# Mutating a nanobody against a DUF1320 protein

The target was the DUF1320 domain-containing protein from Thalassospira marina.

Target sequence: MDVIMAYADLTAMTERFGERELIDLTDRATPPTGLIDGTAITTALSSAEAEINAALASRYTLPLNPVPTLITDMTCELARYFLYDNELTETVEKRANWARNQLRALSTGQNQLDQGMTVRPAAAQSWKPASVFGFDQLRGL

Starting nanobody, numbered sequentially along the chain: DVQLQESGGGLVQAGGSLRLSCAASGSLDDVYLAGWWRQAPGKEREFVARIRGDGSTLLADSVKGRFTISIDSAENTLALQMNRLKPEDTAVYYCFASISGGYWGQGTQVTVSS

Predicted structure:
């Protein structure tokens, strides 16, 4: 079984956004637990990875390994954006737009990741998902 | 929020065709990206195809030339036409769309018998 590095994890999300925001976004229990719902975080991160990999598949060997810091930052911004969904603020939307602008630039070659890159002729690559919703690749990041 | 529902899966003989559809409760005209992933038993979820909001498409190498992805704006559905199916295409197929959220369908089983 190959070890696949996740693009981001709960630690990365907490470092960037803080625990309170993540509780407010994910704790949907009745009564509230007062804790971050790890399943909601893992789902949002999986969705962000899916968008990133689908955007980059034409130009990069996926999954990215090692994971560049830029990709972790983009993954976190998209995951938070997805957690807000219909309750977006201007700041959250602007950060997601930044991530998507970066994805466009990387997918067209206007920008390039500095490591592990393989320029592919036309054909898409199969993405090996790091996990289905929060598995073995969330450790230690 | 947007709900996605797949349909069109089933059992088919190798060499056959299936068309998967993914109905969305919100407009697909505003997607950043929509696509199909699949997961075979004991394997990780695998990218199959995606279409961007501007209409550009990308297929995984394993399905290129056999599968086609499209959005039907009138029906507000994402479609995956699968031709010349092989036993290795057997999997649960999930649709995905990203707009203001990242939305997944519940999956539809495709089984290709030899």
């Amino acid at each position: 079984m190959d070890v696949i590095m996740a693009y981001a994890d709960l630690t990365a999300m907490t470092e960037r956004f803080g625990e309170r925001e993540l509780i407010d976004l994910t704790d949907r229990a009745t009564p509230p637990t007062g804790l971050i719902d790890g399943t909601a975080i893992t789902t949002a991160l999986s969705s962000a990875e899916a968008e990133i990999n689908a955007a980059l598949a034409s130009r990069y060997t996926l999954p990215l390994n090692p994971v560049p810091t830029l990709i972790t930052d983009m993954t976190c911004e998209l995951a938070r954006y997805f957690l807000y969904d219909n309750e977006l603020t201007e700041t959250v939307e602007k950060r997601a737009n930044w991530a998507r602008n970066q994805l466009r630039a990387l997918s067209t070659g206007q920008n390039q990741l500095d490591q592990g890159m393989t320029v592919r002729p036309a054909a898409a690559q199969s993405w090996k998902p790091a996990s289905v919703f929060g598995f073995d690749q969330l450790r230690g990041l | 929020d947007v709900q996605l529902q797949e349909s069109g899966g089933g059992l088919v003989q190798a060499g056959g065709s299936l068309r998967l559809s993914c109905a969305a409760s919100g407009s697909l005209d505003d997607v950043y990206l929509a696509g199909w992933w699949r997961q075979a038993p004991g394997k990780e979820r695998e990218f199959v195809a995606r279409i961007r909001g501007d209409g550009s498409t990308l297929l995984a190498d394993s399905v290129k030339g056999r599968f086609t992805i499209s959005i039907d704006s009138a029906e507000n559905t994402l479609a995956l036409q699968m031709n010349r199916l092989k036993p290795e295409d057997t999997a649960v197929y999930y649709c995905f769309a990203s707009i203001s959220g990242g939305y997944w369908g519940q999956g539809t089983q495709v089984t290709v018998s030899s």

Nothing was measured in the lab: all structures and outcomes came from computational prediction.

## Design 1: L to I at position 33

After mutation of L to I at position 33, the binder showed a predicted gain in affinity over the starting sequence. In CDR1, L33 had rested against target A54, whereas I33 reached both A54 and A55 in a shifted pose. Isoleucine branches closer to the backbone, which may have suited this flat, alanine-lined stretch of helix. This design became the parent sequence.

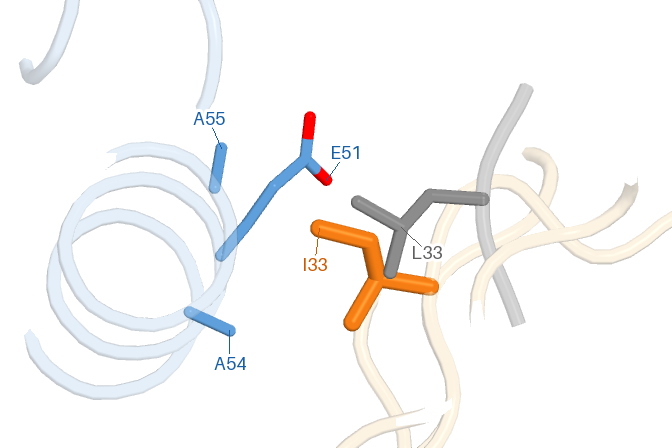
L to I at position 33 beside target E51, A54 and A55, with the old side chain gray, the new one orange and target residues blue. In every panel, a dashed line is a polar contact in that particular model; the text follows the consensus of the predictions, so the two can differ.

## Design 2: G to T at position 101

With G to T at position 101, predicted affinity fell far below that of the parent sequence. G101, in CDR3, had only grazed target F82 and D85, yet the mutant could not be placed reliably on the target. Such light contacts did not explain the loss, although threonine may have disturbed the loop's shape. The mutation was dropped.

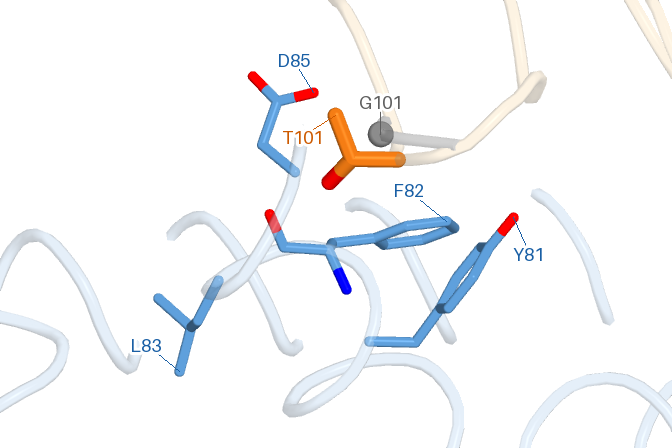
G to T at position 101, laid onto the parent's pose, with target Y81, F82, L83 and D85.

## Design 3: Y to H at position 103

Following Y to H at position 103, the binder was predicted to bind much more weakly. Its Y103 had formed a hydrogen bond with target D85, and with histidine no convincing complex emerged. The smaller, more polar ring may have lacked the reach or the support for CDR3 that tyrosine provided. Y103 was retained.

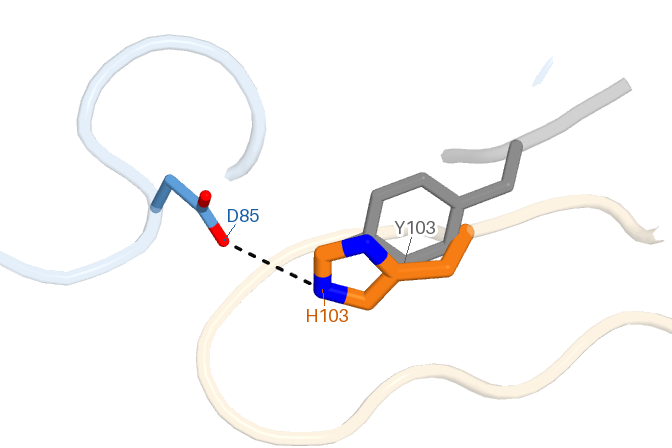
Y to H at position 103, with target D85.

## Design 4: F to Y at position 96 and I to V at position 99

For F to Y at position 96 with I to V at position 99, the predicted consequence was much worse binding. Binder F96 had packed against target S47, A50 and E51, while the backbone of I99 hydrogen-bonded to target Y81 and R100. The mutant had no dependable pose. Burying a new hydroxyl at position 96 could have been costly, but neither mutation was tested alone. Both were discarded.

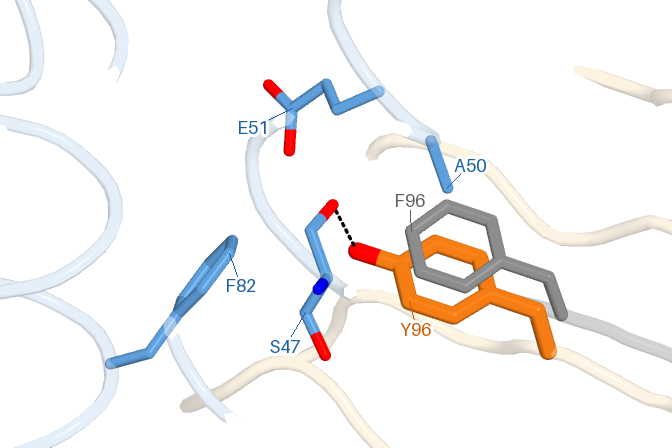
F to Y at position 96, with target S47, A50, E51 and F82.

## Design 5: Y to T at position 32

Y to T at position 32 appeared to impair modelled binding severely. The binder's Y32 had lain across target E51, R100 and L103, bridging two helical segments. Threonine was probably too short to span them, and the prediction settled on no clear binding arrangement. The parent sequence stood.

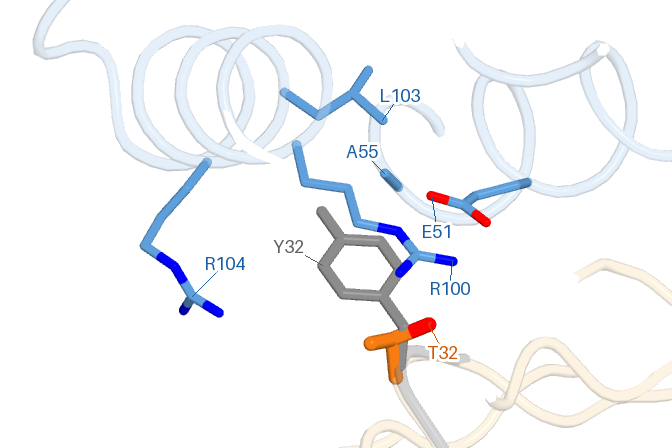
Y to T at position 32, laid onto the parent's pose, with target E51, A55, R100, L103 and R104.

## Design 6: I to V at position 33 and I to F at position 99

Following I to V at position 33 and I to F at position 99, the binder was expected to bind far less tightly. Its I33 had covered target A54 and A55, and its I99 backbone had bonded to target Y81 and R100. No trustworthy pose remained. Valine may have left a gap, or the rigid phenyl ring may have displaced CDR3. Neither was kept.

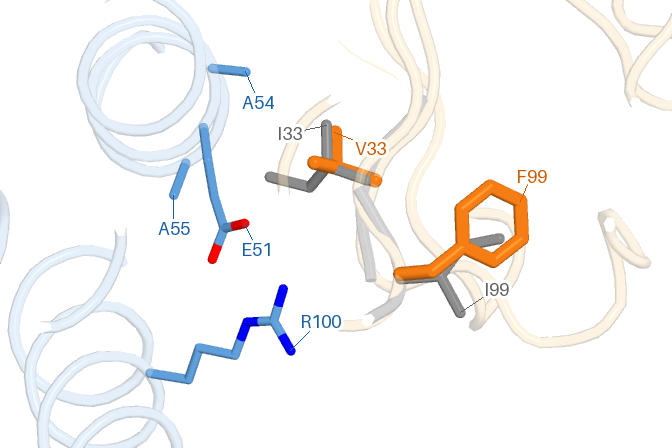
I to V at position 33 and I to F at position 99, laid onto the parent's pose, with target E51, A54, A55 and R100.

## Design 7: I to M at position 99 and G to A at position 102

After I to M at position 99 and G to A at position 102, the binder gained predicted affinity. M99 preserved the backbone hydrogen bonds to target Y81 and R100. Where G102 had merely brushed target S47 and F82, A102 packed against F82. A methyl group meeting an aromatic ring was a plausible source of the gain, though methionine could also have contributed. Both mutations entered the parent sequence.

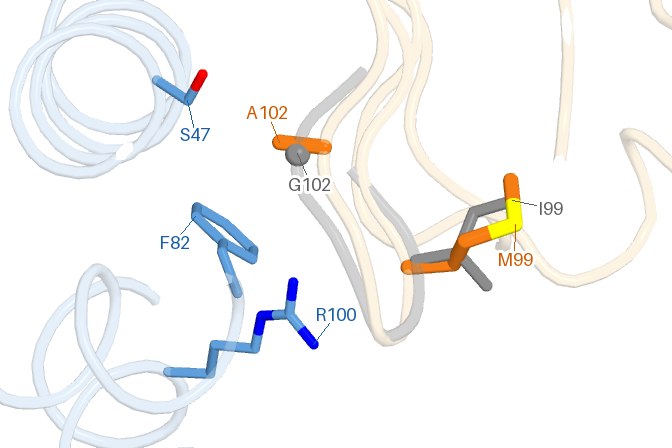
I to M at position 99 and G to A at position 102, with target S47, F82 and R100.

## Design 8: I to V at position 33 and L to I at position 58

With I to V at position 33 and L to I at position 58, computed affinity decreased sharply. Binder I33 had contacted target A54 and A55, and binder L58, in CDR2, had contacted target A57 and S58. The mutant's placement was uncertain. Valine at position 33 had now featured in two losses, but always with a partner, so its role remained unresolved. Both mutations were set aside.

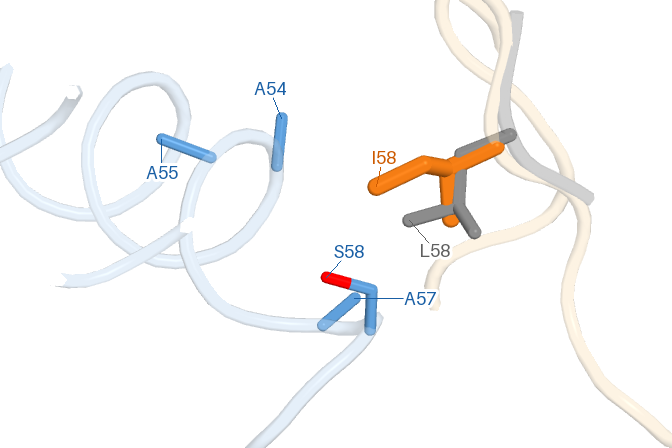
L to I at position 58, laid onto the parent's pose, with target A54, A55, A57 and S58.

## Design 9: M to N at position 99

Following M to N at position 99, the binder was predicted to bind more weakly. It adopted a different pose, in which N99 skimmed target L62 and P63 and the backbone bonds to target Y81 and R100 were gone. Asparagine has the same backbone atoms, so a hydrophobic side chain may have been needed to hold them in position. M99 stayed.

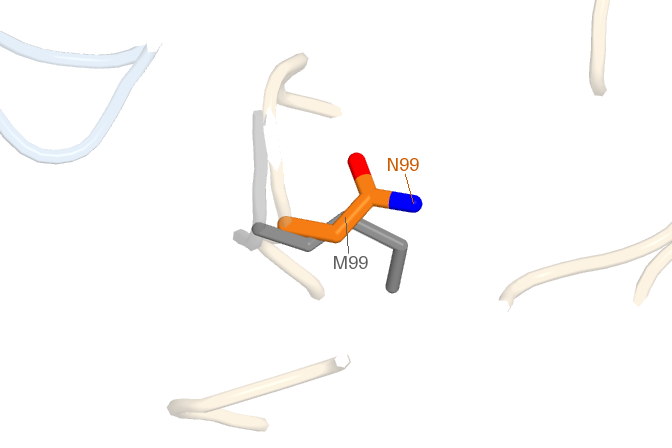
M to N at position 99, with the parent laid onto the new pose and no target residue close enough to draw.

## Design 10: L to Y at position 58 and G to W at position 101

For L to Y at position 58 with G to W at position 101, the predicted consequence was better binding. Binder Y58 kept the packing against target A57 and S58 and added a hydrogen bond to target R120, which leucine's side chain could not make. W101, despite its size, made only glancing contact with target F82 and D85, as glycine had.

Elsewhere, binder S100 settled against target Y81, and binder K64 came near the like-charged target R120. Hydrogen bonds from binder M99 to target Y81 and from binder W104 to target S47 were lost. Tyrosine offered the more visible explanation for the gain, but its effect was not isolated. Both mutations were carried forward.

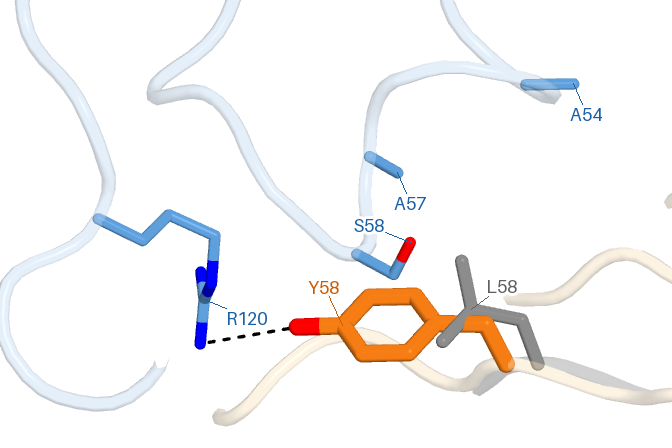
L to Y at position 58, with target A54, A57, S58 and R120.

## Design 11: R to N at position 50 and F to Y at position 96

R to N at position 50 with F to Y at position 96 appeared to impair predicted binding greatly. Binder R50 had packed against target A54 and hydrogen-bonded to its backbone, while F96 covered target S47, A50 and E51. No reliable complex was found. Asparagine may have fallen short of the helix, or the tyrosine hydroxyl may have fitted poorly. The parent sequence was unchanged.

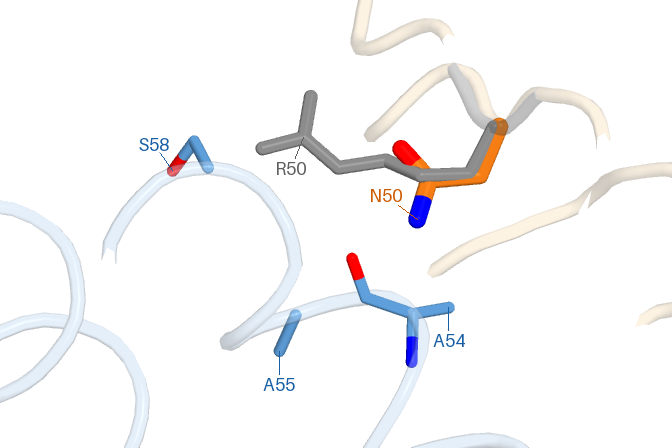
R to N at position 50, laid onto the parent's pose, with target A54, A55 and S58.

## Design 12: S to A at position 98 and Y to W at position 103

Following S to A at position 98 and Y to W at position 103, the binder was expected to bind much less tightly. Its S98 had hydrogen-bonded to target E51 and packed against F82, while its Y103 by now hardly reached target D85. In a different pose, A98 grazed target L35 and W103 lay against target L10, G38 and T39. Losing the serine hydroxyl may have released CDR3, though the larger ring could also have been responsible. Both were rejected.

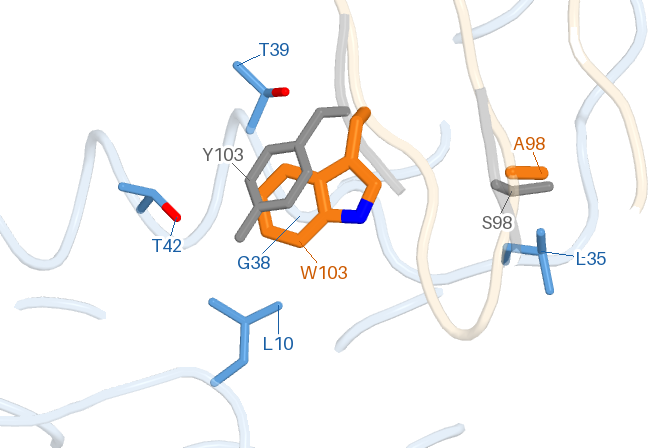
S to A at position 98 and Y to W at position 103, with the parent laid onto the new pose beside target L10, L35, G38, T39 and T42.

## Design 13: R to N at position 52 and A to L at position 102

After R to N at position 52 and A to L at position 102, the binder showed a large predicted loss in affinity. R52 had hydrogen-bonded to target S107 and the A55 backbone, despite lying near the positive target R104. N52 only packed against R104, and L102 met target S47 and E51 in place of F82.

The pose shifted, with binder F96 trading target S47 for A54 and binder W37 losing target A50. The missing hydrogen bonds may have outweighed any relief from repulsion, or leucine may have pushed the binder aside. Neither mutation was retained.

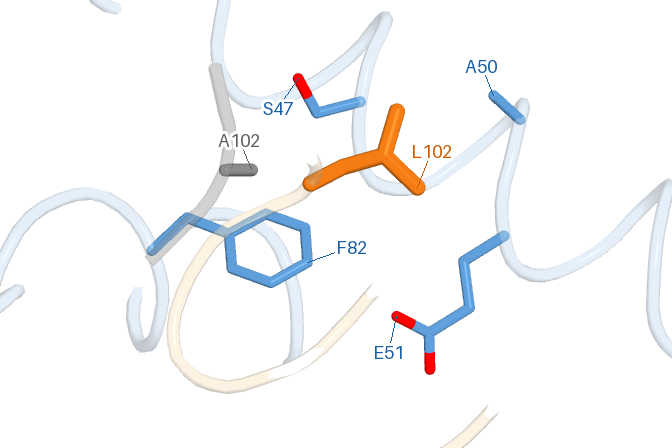
A to L at position 102, with target S47, A50, E51 and F82.

## Design 14: Y to Q at position 58 and S to K at position 98

With Y to Q at position 58 and S to K at position 98, predicted affinity dropped steeply, and no pose was well supported. Glutamine removed the ring that had rested on target A57 and S58. Lysine might in principle have paired with target E51, but was probably too long for the space serine occupied between E51 and F82. Either could have caused the loss, and both were dropped.

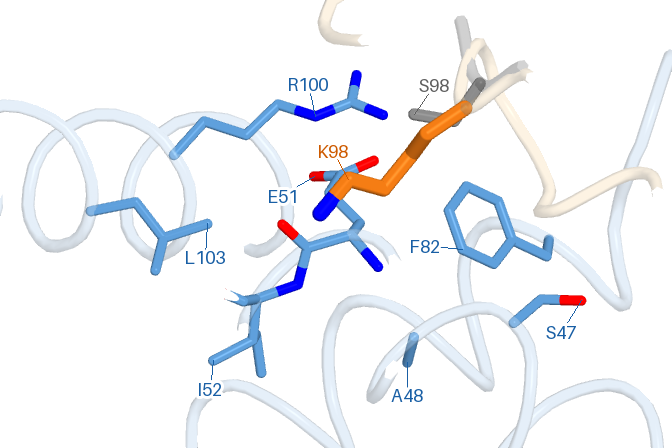
S to K at position 98, laid onto the parent's pose, with target residues including S47, E51, F82 and R100.

## Design 15: Y to R at position 58 and F to T at position 96

Following Y to R at position 58 and F to T at position 96, modelled binding was far weaker, with no credible pose. Arginine would have placed a positive charge near target R120, tyrosine's former hydrogen-bond partner. Threonine would have covered less of target S47, A50 and E51 than phenylalanine did. These possible costs could not be separated, and the parent sequence stood.

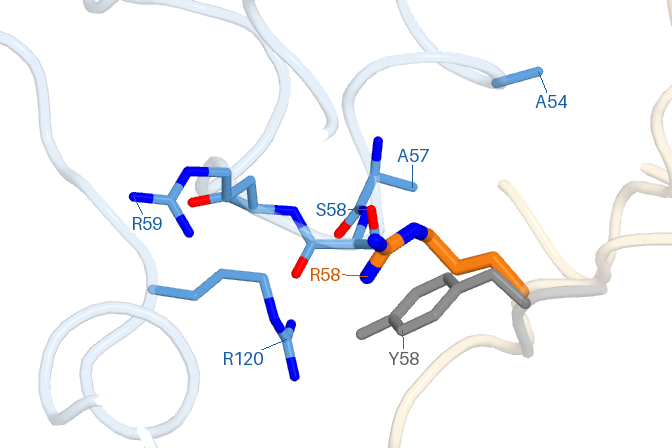
Y to R at position 58, laid onto the parent's pose, with target A54, A57, S58, R59 and R120.

## Design 16: Y to K at position 58

For Y to K at position 58, the predicted consequence was much worse binding. Tyrosine's contacts with target A57, S58 and R120 gave way to an uncertain pose. This single mutation showed that the position mattered in itself, probably because lysine both removed the ring's packing and brought a like charge toward R120. Y58 was kept.

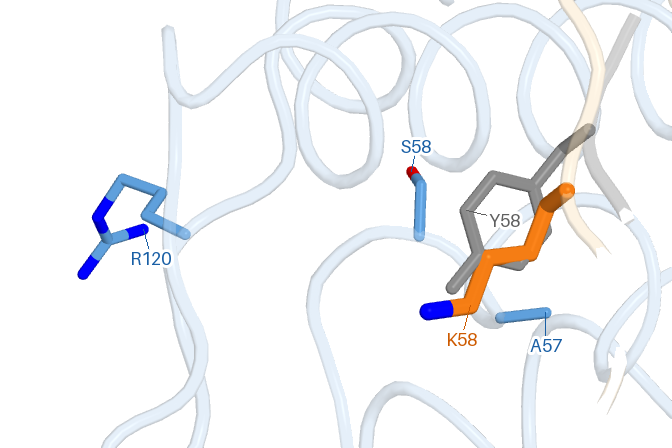
Y to K at position 58, with target A57, S58 and R120.

## Design 17: R to L at position 52 and M to I at position 99

R to L at position 52 with M to I at position 99 appeared to weaken computed binding greatly. L52 held no consistent contact, forfeiting the hydrogen bonds to target A55 and S107. I99 only brushed target Y81 and R100, losing the backbone bond to the latter. As the pose shifted, binder W101 packed against target D85, but binder F96 and S98 lost target S47 and F82, respectively. Isoleucine had served at position 99 earlier, making the loss of arginine the likelier, though unproven, cause. Both mutations were discarded.

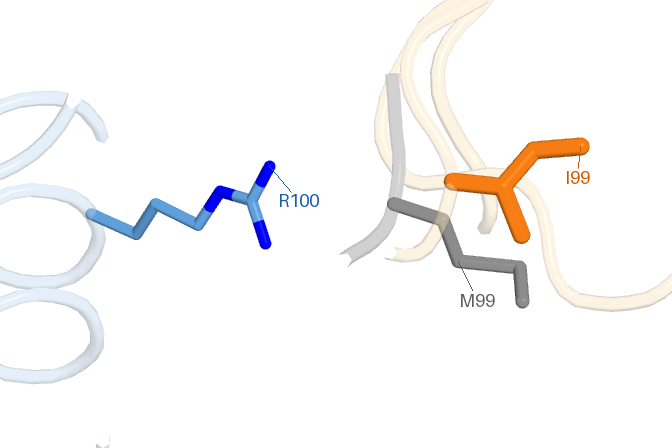
M to I at position 99, with target R100.

## Design 18: A to Y at position 102

Following A to Y at position 102, the binder was expected to bind far less tightly. A102 had fitted against target F82, whereas the mutant could not be positioned with confidence. A space suited to a methyl group was probably too cramped for tyrosine, consistent with the loss in the design carrying leucine there. A102 remained.

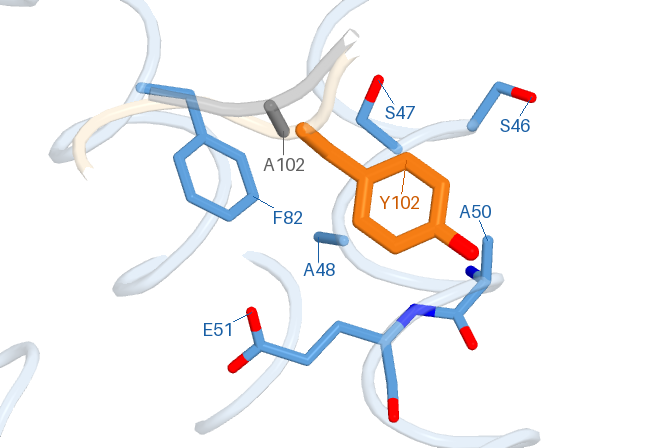
A to Y at position 102, laid onto the parent's pose, with target residues including S47, A50, E51 and F82.

## The final design

Design 10 was the best overall, with predicted binding far better than at the start and a moderately confident interface. It carried L to I at position 33, L to Y at position 58, I to M at position 99, G to W at position 101 and G to A at position 102.

Final sequence: DVQLQESGGGLVQAGGSLRLSCAASGSLDDVYIAGWWRQAPGKEREFVARIRGDGSTYLADSVKGRFTISIDSAENTLALQMNRLKPEDTAVYYCFASMSWAYWGQGTQVTVSS

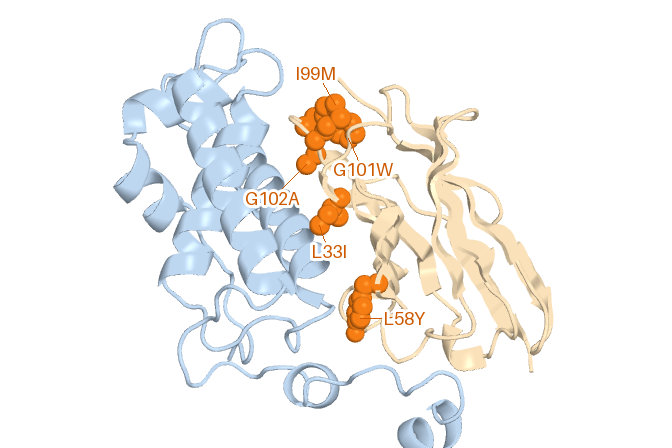
The whole final complex, with the target pale blue, the binder pale orange and side chains that differ from the start as orange spheres.

## What this target wanted from a binder

The predictions favored hydrophobic and aromatic cover for the target helix from S47 to A57. Binder I33 and F96 supplied it alongside framework W37, F47 and W104, which were never varied. A large ring at binder position 32 bridged target E51 to R100 and L103.

In CDR2, the favored designs kept R50 and R52, long hydrogen-bond donors that reached the backbone of target A54 and A55. Tyrosine at position 58 combined packing with a hydrogen bond to target R120. Binder D54 and D61, also never varied, formed salt bridges with target R104 and R120, respectively.

In CDR3, the predictions favored a small hydrogen-bonding residue at position 98 for target E51, a hydrophobic residue such as methionine at 99 with its backbone bonded to target R100, and alanine at 102 against target F82.

Single mutations argued against threonine at positions 32 and 101, lysine at 58, asparagine at 99, tyrosine at 102 and histidine at 103. Paired mutations argued, less directly, against shortening I33 or replacing R50, R52, F96 or S98. Chemical similarity was a poor guide, since several designs with only conservative mutations lost their predicted pose altogether.